A glutamate on one of the target's helices marked out this site, with a largely nonpolar helical patch on one side and a stretch of strand on the other. The target was a thioredoxin from Eubacteriales, and the binder was an antibody Fv with a heavy chain (HC) and a light chain (LC).

Here is the target: MKISVTAKNYPQEVLHSEISVLVEFFAAWCAKCAMMESVVDELSEGYDGKVKICQIDIDKNKALAAEFGVGIVPTFVLFKKGKPVSAAGGILSRKVLEDMIKE

And here is the starting design: VH: EVQLVESGGGLVQPGGSLRLSCAASGFTFGSFTMNWVRQAPGKGLEWVGQIESFYNESTTHYAESVKGRFTISRDDSKNSLYLQMNSLKTEDTAVYYCARQQGFYGPLDYWGQGTTVTVSS VL: DIVMTQTPLSLSVTPGQPASISCKSSQSLLNIFGKTSLNWVLQKPGQSPQRLIYEVSNRASGVPDRFSGSGSGTDFTLKISRVEAEDVGVYYCMQSLSLITFGQGTKLEIK

Predicted structure:
Amino acid sequence: MKISVTAKNYPQEVLHSEISVLVEFFAAWCAKCAMMESVVDELSEGYDGKVKICQIDIDKNKALAAEFGVGIVPTFVLFKKGKPVSAAGGILSRKVLEDMIKE
Amino acid sequence: EVQLVESGGGLVQPGGSLRLSCAASGFTFGSFTMNWVRQAPGKGLEWVGQIESFYNESTTHYAESVKGRFTISRDDSKNSLYLQMNSLKTEDTAVYYCARQQGFYGPLDYWGQGTTVTVSS
Amino acid sequence: DIVMTQTPLSLSVTPGQPASISCKSSQSLLNIFGKTSLNWVLQKPGQSPQRLIYEVSNRASGVPDRFSGSGSGTDFTLKISRVEAEDVGVYYCMQSLSLITFGQGTKLEIK
């Protein structure tokens, strides 16, 4: 299940998560983000309960996005124990995202 | 325009306490990690500690030389950063700067003018 | 702790001549976003520190193009192509990958 994250729920969904969190920083105007939607949906189903899939709209959450210095969209960041541990941007294959999740 | 103004410096005896303030304006204060940096007379810059943004529940980190004696806090509703200094030593004599950090891994992009702390008998 | 080591600690330069300052980190400063968290700070006499260069080579706003930064891995360099009188001060390299650590500083003087 994909979770929409804002400043309000970021602590509970990302910072305090008991499992790894894959966060997608995206924007509504982003064509590459739209192209990634099916891959992200597949990951959210395949990793349900194993990895939390979160999405942050950079335009609705400018301050939160700025914390991470997000320079392009989409940008994917893996969090473990509330800490960002790896990141990759642009159009990514399912395999690249799965390798990122596994570290 | 981003501005940072430190205050609260002064003369204090060893073992004493002092509280520094940094007034921030021109940006969304709570969204930024804030740092204290000091400079002893004739010496280089030394990082003292930081307090993270409200996203990370304002978690604090300290240099080993001040850990247990100094406490950093923030009041985001007042756009203010604080440094409580206890058990002061002559080695703590310095100009104290507050500085804003540009994101997780970014530079200290804005600095205040500094406030002078002198710890002397 | 990441240690930052600057050389030289003092530099005296004839106006119009180049200057070069070296900074070495005890470990890689590459962050998870593929950027290197190495910064340069300038403190002019009697002034507060000010940002100079960030992410190895990006000049901060208002910094003249005679300043350039370079480097990779653990070895970084700040260069001034033609030193001017206004460039006097102390230059610090600074890592921001894991908390904050400064180099010892390099004092630039006009000969």

Nothing here was measured: a model predicted the structures, and every outcome came from comparing how it rated their interfaces. Numbering runs sequentially along each chain, and residues without HC or LC belong to the target.

That glutamate was Glu67, whose backbone began hydrogen-bonded to the backbone of HC Phe104. HC Tyr55 lay on the helical patch, while LC Ile32 and LC Phe33 covered the strand side. Let's take the variants in order, each against the running best.

## Round 1: HC Tyr55Phe

Computed binding went up with HC Tyr55Phe, in CDR-H2, and the replacement was kept. Both rings packed against Ala7, Tyr10, Ala63 and Leu64, so the contacts alone did not explain the gain. Plausibly, this mostly nonpolar patch suited a ring with no hydroxyl to accommodate.

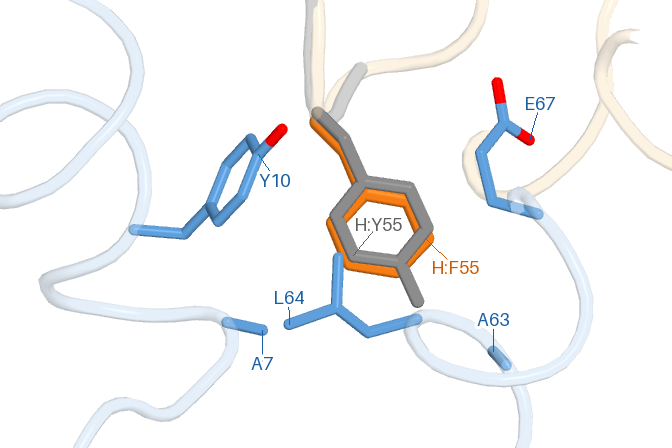
HC Tyr55Phe, with the old side chain in gray, the new one in orange, and target residues Ala7, Tyr10, Ala63, Leu64 and Glu67 in blue. In every panel, a dashed line is a polar contact in that particular model; the text counts only contacts that most of the models share.

## Round 2: HC Ser31Asn

HC Ser31Asn, in CDR-H1, left predicted affinity about the same, so serine stayed. Either side chain only grazed Ala63 and Glu67, which suggested a position on the rim of the interface.

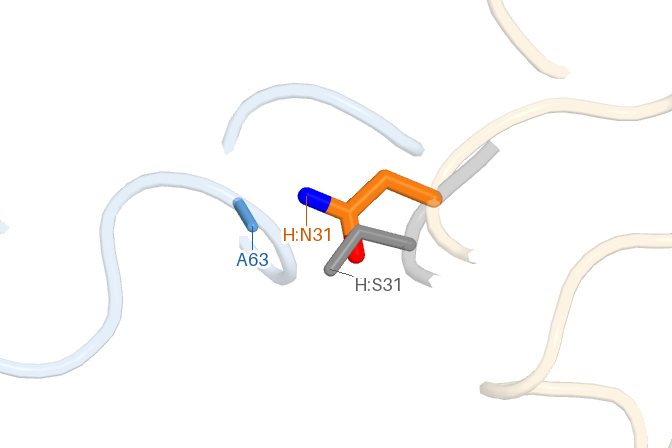
HC Ser31Asn beside the target's Ala63.

## Round 3: LC Ile32Thr

With LC Ile32Thr, in CDR-L1, the design was far less likely to bind, by the model. Isoleucine had rested along Pro84, Val85, Ser86 and Ala87; with threonine, the model could not place the antibody reliably. Threonine is also branched, but smaller and polar, so the strand probably needed more hydrocarbon against it.

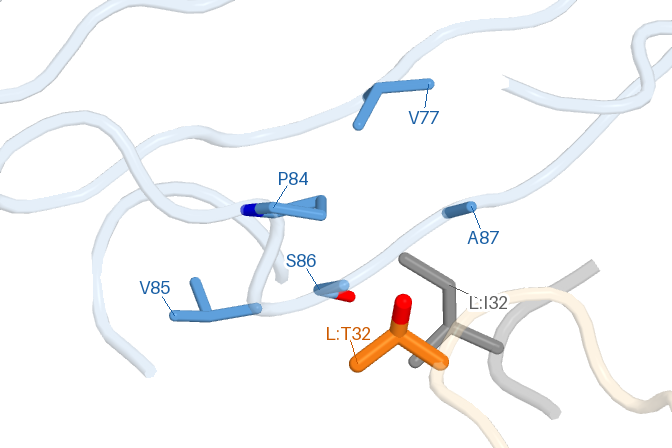
LC Ile32Thr with the target's Val77 and Pro84 through Ala87.

## Round 4: HC Phe55His/Asn56Ile

The pair HC Phe55His/Asn56Ile sent computed binding sharply down. It put a more polar ring where phenylalanine had covered the helical patch, and removed the asparagine that had hydrogen-bonded to Glu67. No trustworthy complex emerged, and either replacement could have been responsible.

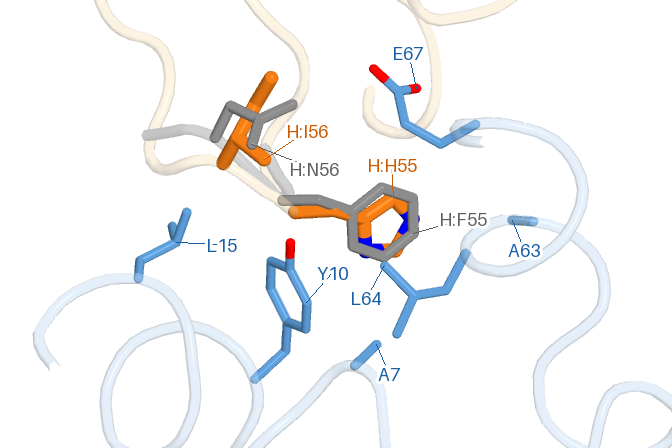
HC Phe55His/Asn56Ile among target residues Ala7, Tyr10, Leu15, Ala63, Leu64 and Glu67.

## Round 5: HC Asn56Arg/Glu57Gly

Predicted affinity was higher for HC Asn56Arg/Glu57Gly, and both CDR-H2 replacements entered the running best. Arginine gave up the hydrogen bond to Glu67 and merely brushed Leu15, Glu67 and Pro84. Glycine lost the glutamate's packing on Leu15 and His16 and its hydrogen bond to His16, keeping only a light touch on Leu15.

Their neighbors gained, however: HC Phe54 now packed against Pro11, and HC Phe55 against Glu67. Perhaps the loop had settled more favorably, though this round could not divide the credit.

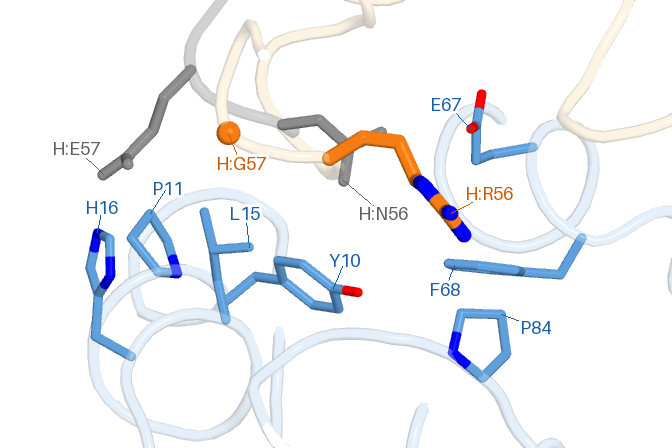
HC Asn56Arg/Glu57Gly near target residues including Pro11, Leu15, His16, Glu67 and Pro84.

## Round 6: HC Arg56Phe/LC Phe33Val

HC Arg56Phe/LC Phe33Val was expected to hurt a great deal. The new HC ring packed against Glu67, Phe68 and Pro84, HC Glu52 gained a salt bridge to Lys83, and HC Phe55 gained a backbone hydrogen bond to Tyr10. But in CDR-L1, where phenylalanine had pressed on Phe68, Val77 and Ala87, valine only skimmed Phe68 and Ala87. New contacts, then, did not guarantee a better prediction.

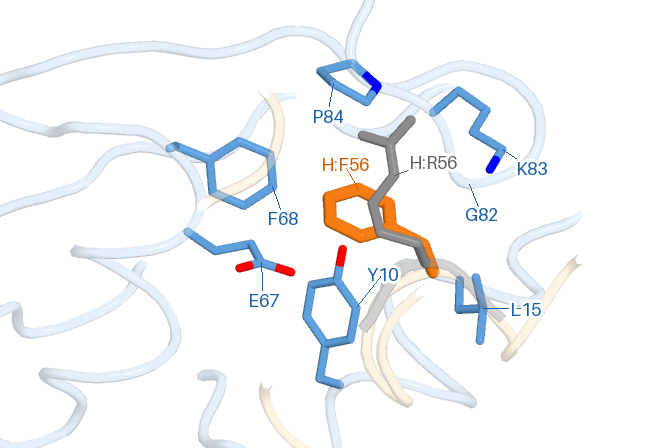
HC Arg56Phe with target residues including Tyr10, Glu67, Phe68, Lys83 and Pro84.

## Round 7: HC Ser31Ile/LC Phe33Tyr

Combining HC Ser31Ile/LC Phe33Tyr gave a much lower predicted affinity. The model found no dependable binding arrangement. A hydroxyl may have been unwelcome among Phe68, Val77 and Ala87, or isoleucine may have crowded the rim near Ala63 and Glu67; neither was tested alone.

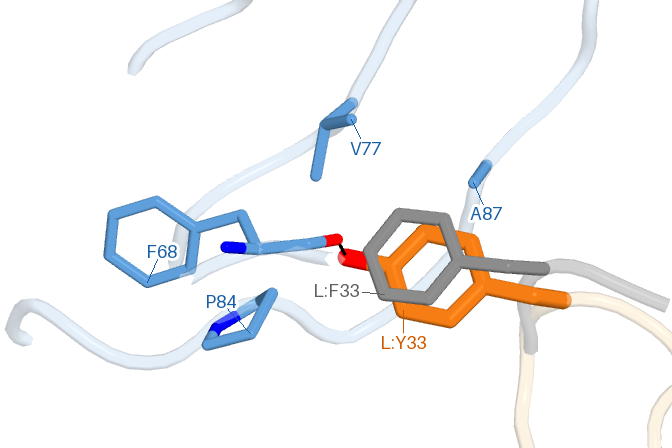
LC Phe33Tyr against the target's Phe68, Val77, Pro84 and Ala87.

## Round 8: HC Phe55Asn

After HC Phe55Asn, computed binding fell steeply. The ring had spanned Ala7, Tyr10, Ala63, Leu64 and Glu67, and without it the antibody's placement became uncertain. A short polar amide presumably could not stand in for that broad nonpolar face.

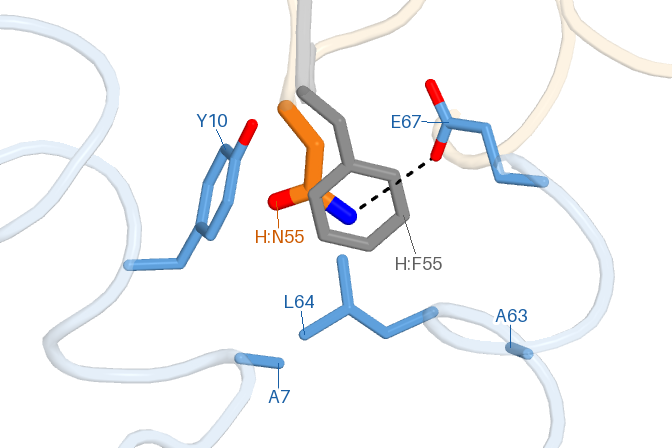
HC Phe55Asn amid the target's Ala7, Tyr10, Ala63, Leu64 and Glu67.

## Round 9: HC Phe54Tyr

Next door, HC Phe54Tyr made no appreciable difference to computed binding and was not carried forward. Both rings leaned on Pro11. A hydroxyl seemed to matter less here than at HC position 55, perhaps because it could face solvent.

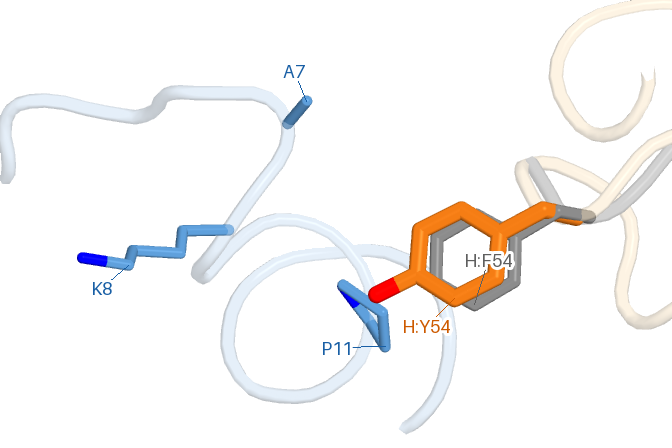
HC Phe54Tyr next to the target's Ala7, Lys8 and Pro11.

## Round 10: LC Phe33Val

On its own, LC Phe33Val lowered predicted affinity. Firm packing on Phe68, Val77 and Ala87 gave way to glancing contact with Phe68, Gly69 and Ala87, and LC Ile32 lost its packing on Ala87. Valine was hydrophobic but apparently too short. The drop was smaller than in round 6, suggesting that HC Arg56Phe had added to the cost there.

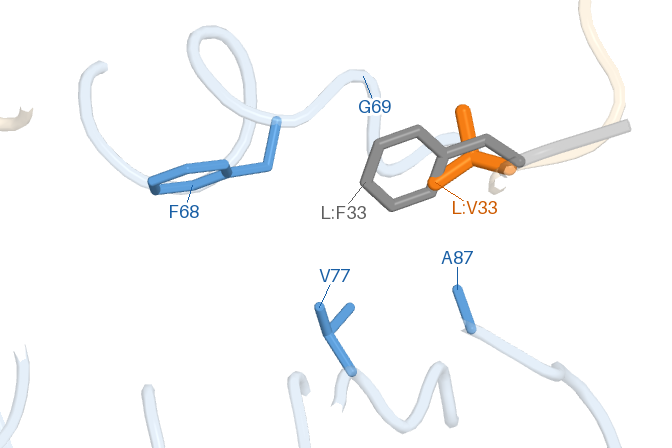
LC Phe33Val with the target's Phe68, Gly69, Val77 and Ala87.

## Round 11: HC Arg56Asn

Restoring asparagine through HC Arg56Asn made binding less likely, by the model. The hydrogen bond to Glu67 returned in place of arginine's light contacts, and HC Glu52 formed a salt bridge with Lys83, so the contacts did not account for the loss. The comparison did show that, beside HC Gly57, the model preferred arginine.

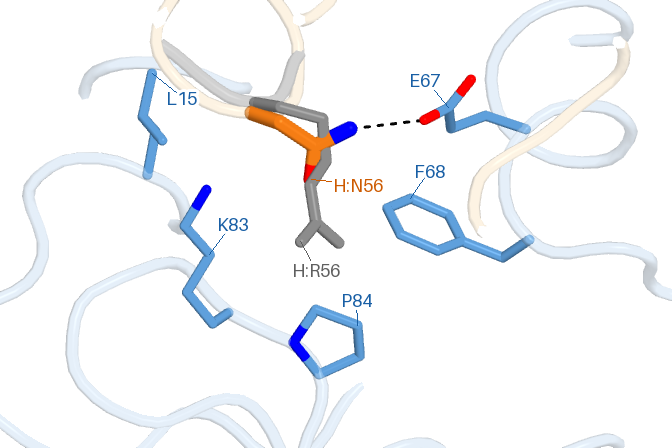
HC Arg56Asn near the target's Leu15, Glu67, Phe68, Lys83 and Pro84.

## Round 12: LC Ile32Arg

LC Ile32Arg was expected to hurt binding severely. As with threonine, the packing along Pro84 to Ala87 gave way to an unreliable prediction of the complex. One substitute was small and the other long and charged, so their polarity was the likeliest common problem.

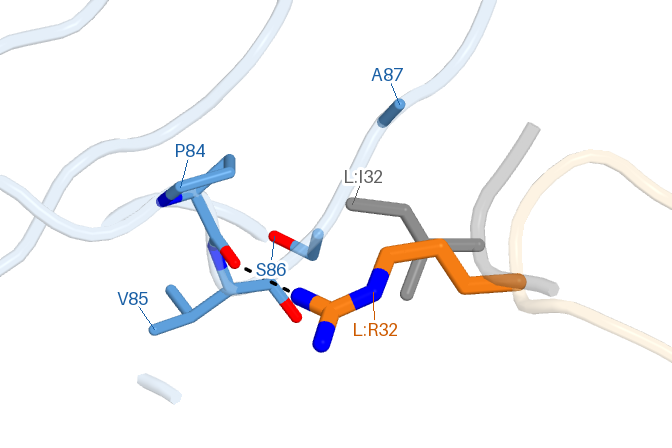
LC Ile32Arg alongside the target's Pro84, Val85, Ser86 and Ala87.

## Round 13: HC Phe55Leu

With HC Phe55Leu, predicted affinity was far lower. Leucine still packed against Tyr10 and Leu64, but no longer against Ala7, Ala63 or Glu67, and LC Ile32 lost its hold on Ala87. Being nonpolar was apparently not enough without the reach of a flat ring.

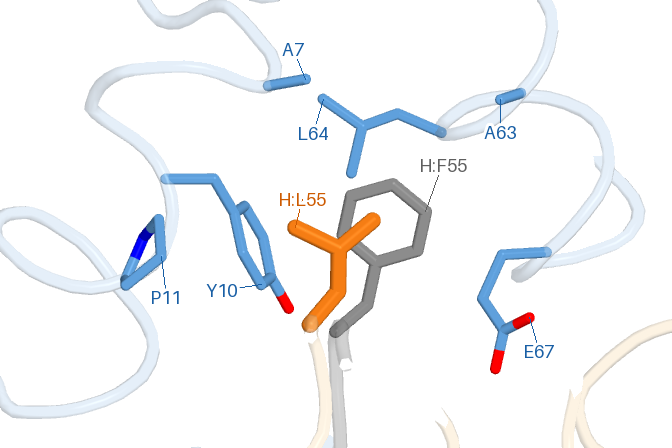
HC Phe55Leu among the target's Ala7, Tyr10, Pro11, Ala63, Leu64 and Glu67.

## Round 14: HC Phe104Ile

HC Phe104Ile, in CDR-H3, sent computed binding sharply up and joined the running best. Phenylalanine had made the backbone hydrogen bond with Glu67 and, by this stage, rested on Pro84. Isoleucine kept both contacts and added packing against Phe68. Its compact, branched shape probably fitted that nonpolar corner better than a ring did.

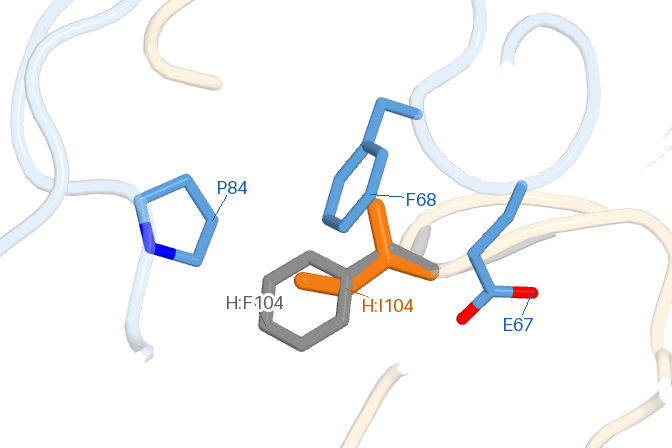
HC Phe104Ile beside the target's Glu67, Phe68 and Pro84.

## Round 15: LC Phe33Asp

LC Phe33Asp left the design much less likely to bind, by the model. The ring had been packed against Phe68, Thr75, Val77 and Ala87, and the aspartate variant could not be positioned with confidence. Burying a charge on so nonpolar a surface would be costly, and that was a likely cause.

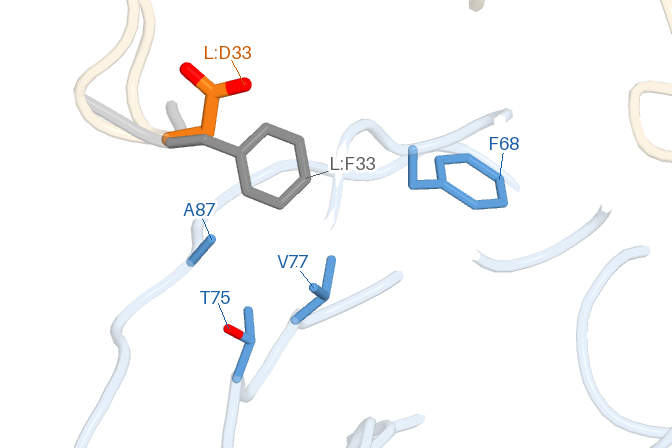
LC Phe33Asp laid onto the earlier design's pose, with the target's Phe68, Thr75, Val77 and Ala87.

## What the predictions favored

The best design overall came from round 14. It carried HC Tyr55Phe/Asn56Arg/Glu57Gly/Phe104Ile, with a confidently modelled interface and a predicted affinity far above the start.

Here is its sequence: VH: EVQLVESGGGLVQPGGSLRLSCAASGFTFGSFTMNWVRQAPGKGLEWVGQIESFFRGSTTHYAESVKGRFTISRDDSKNSLYLQMNSLKTEDTAVYYCARQQGIYGPLDYWGQGTTVTVSS VL: DIVMTQTPLSLSVTPGQPASISCKSSQSLLNIFGKTSLNWVLQKPGQSPQRLIYEVSNRASGVPDRFSGSGSGTDFTLKISRVEAEDVGVYYCMQSLSLITFGQGTKLEIK

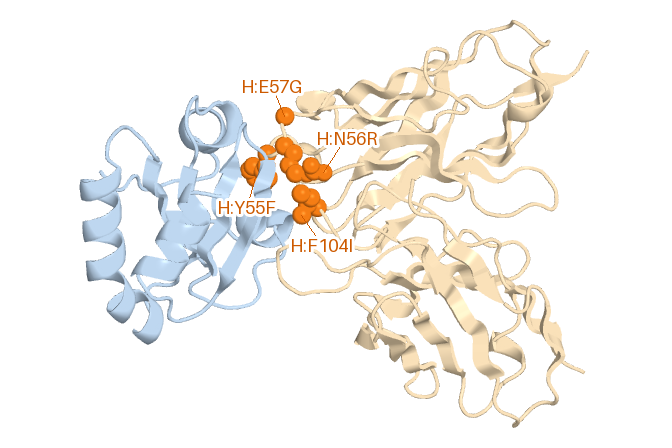
The whole final complex, with the target in pale blue, the binder in pale orange, and side chains that differ from the start as orange spheres.

So what did this target want? Around Glu67, the predictions favored a design with several polar partners: a hydrogen bond from HC Ser53, a backbone hydrogen bond from HC Ile104, and a salt bridge from HC Arg56, which in this final model also packed against Glu67 and Phe68. HC Gly57 accompanied that arginine, though its own contribution was never isolated. HC positions 31 and 54 each tolerated a conservative replacement.

Above all, the predictions favored nonpolar side chains of particular shapes: phenylalanine at HC 55 on the helical patch, phenylalanine at LC 33 across Phe68 and Val77, isoleucine at LC 32 along the strand, and isoleucine at HC 104 against Phe68 and Pro84. The things to avoid, by the model, were polar or charged side chains at HC 55, LC 32 and LC 33, and smaller aliphatic ones in place of either anchoring ring.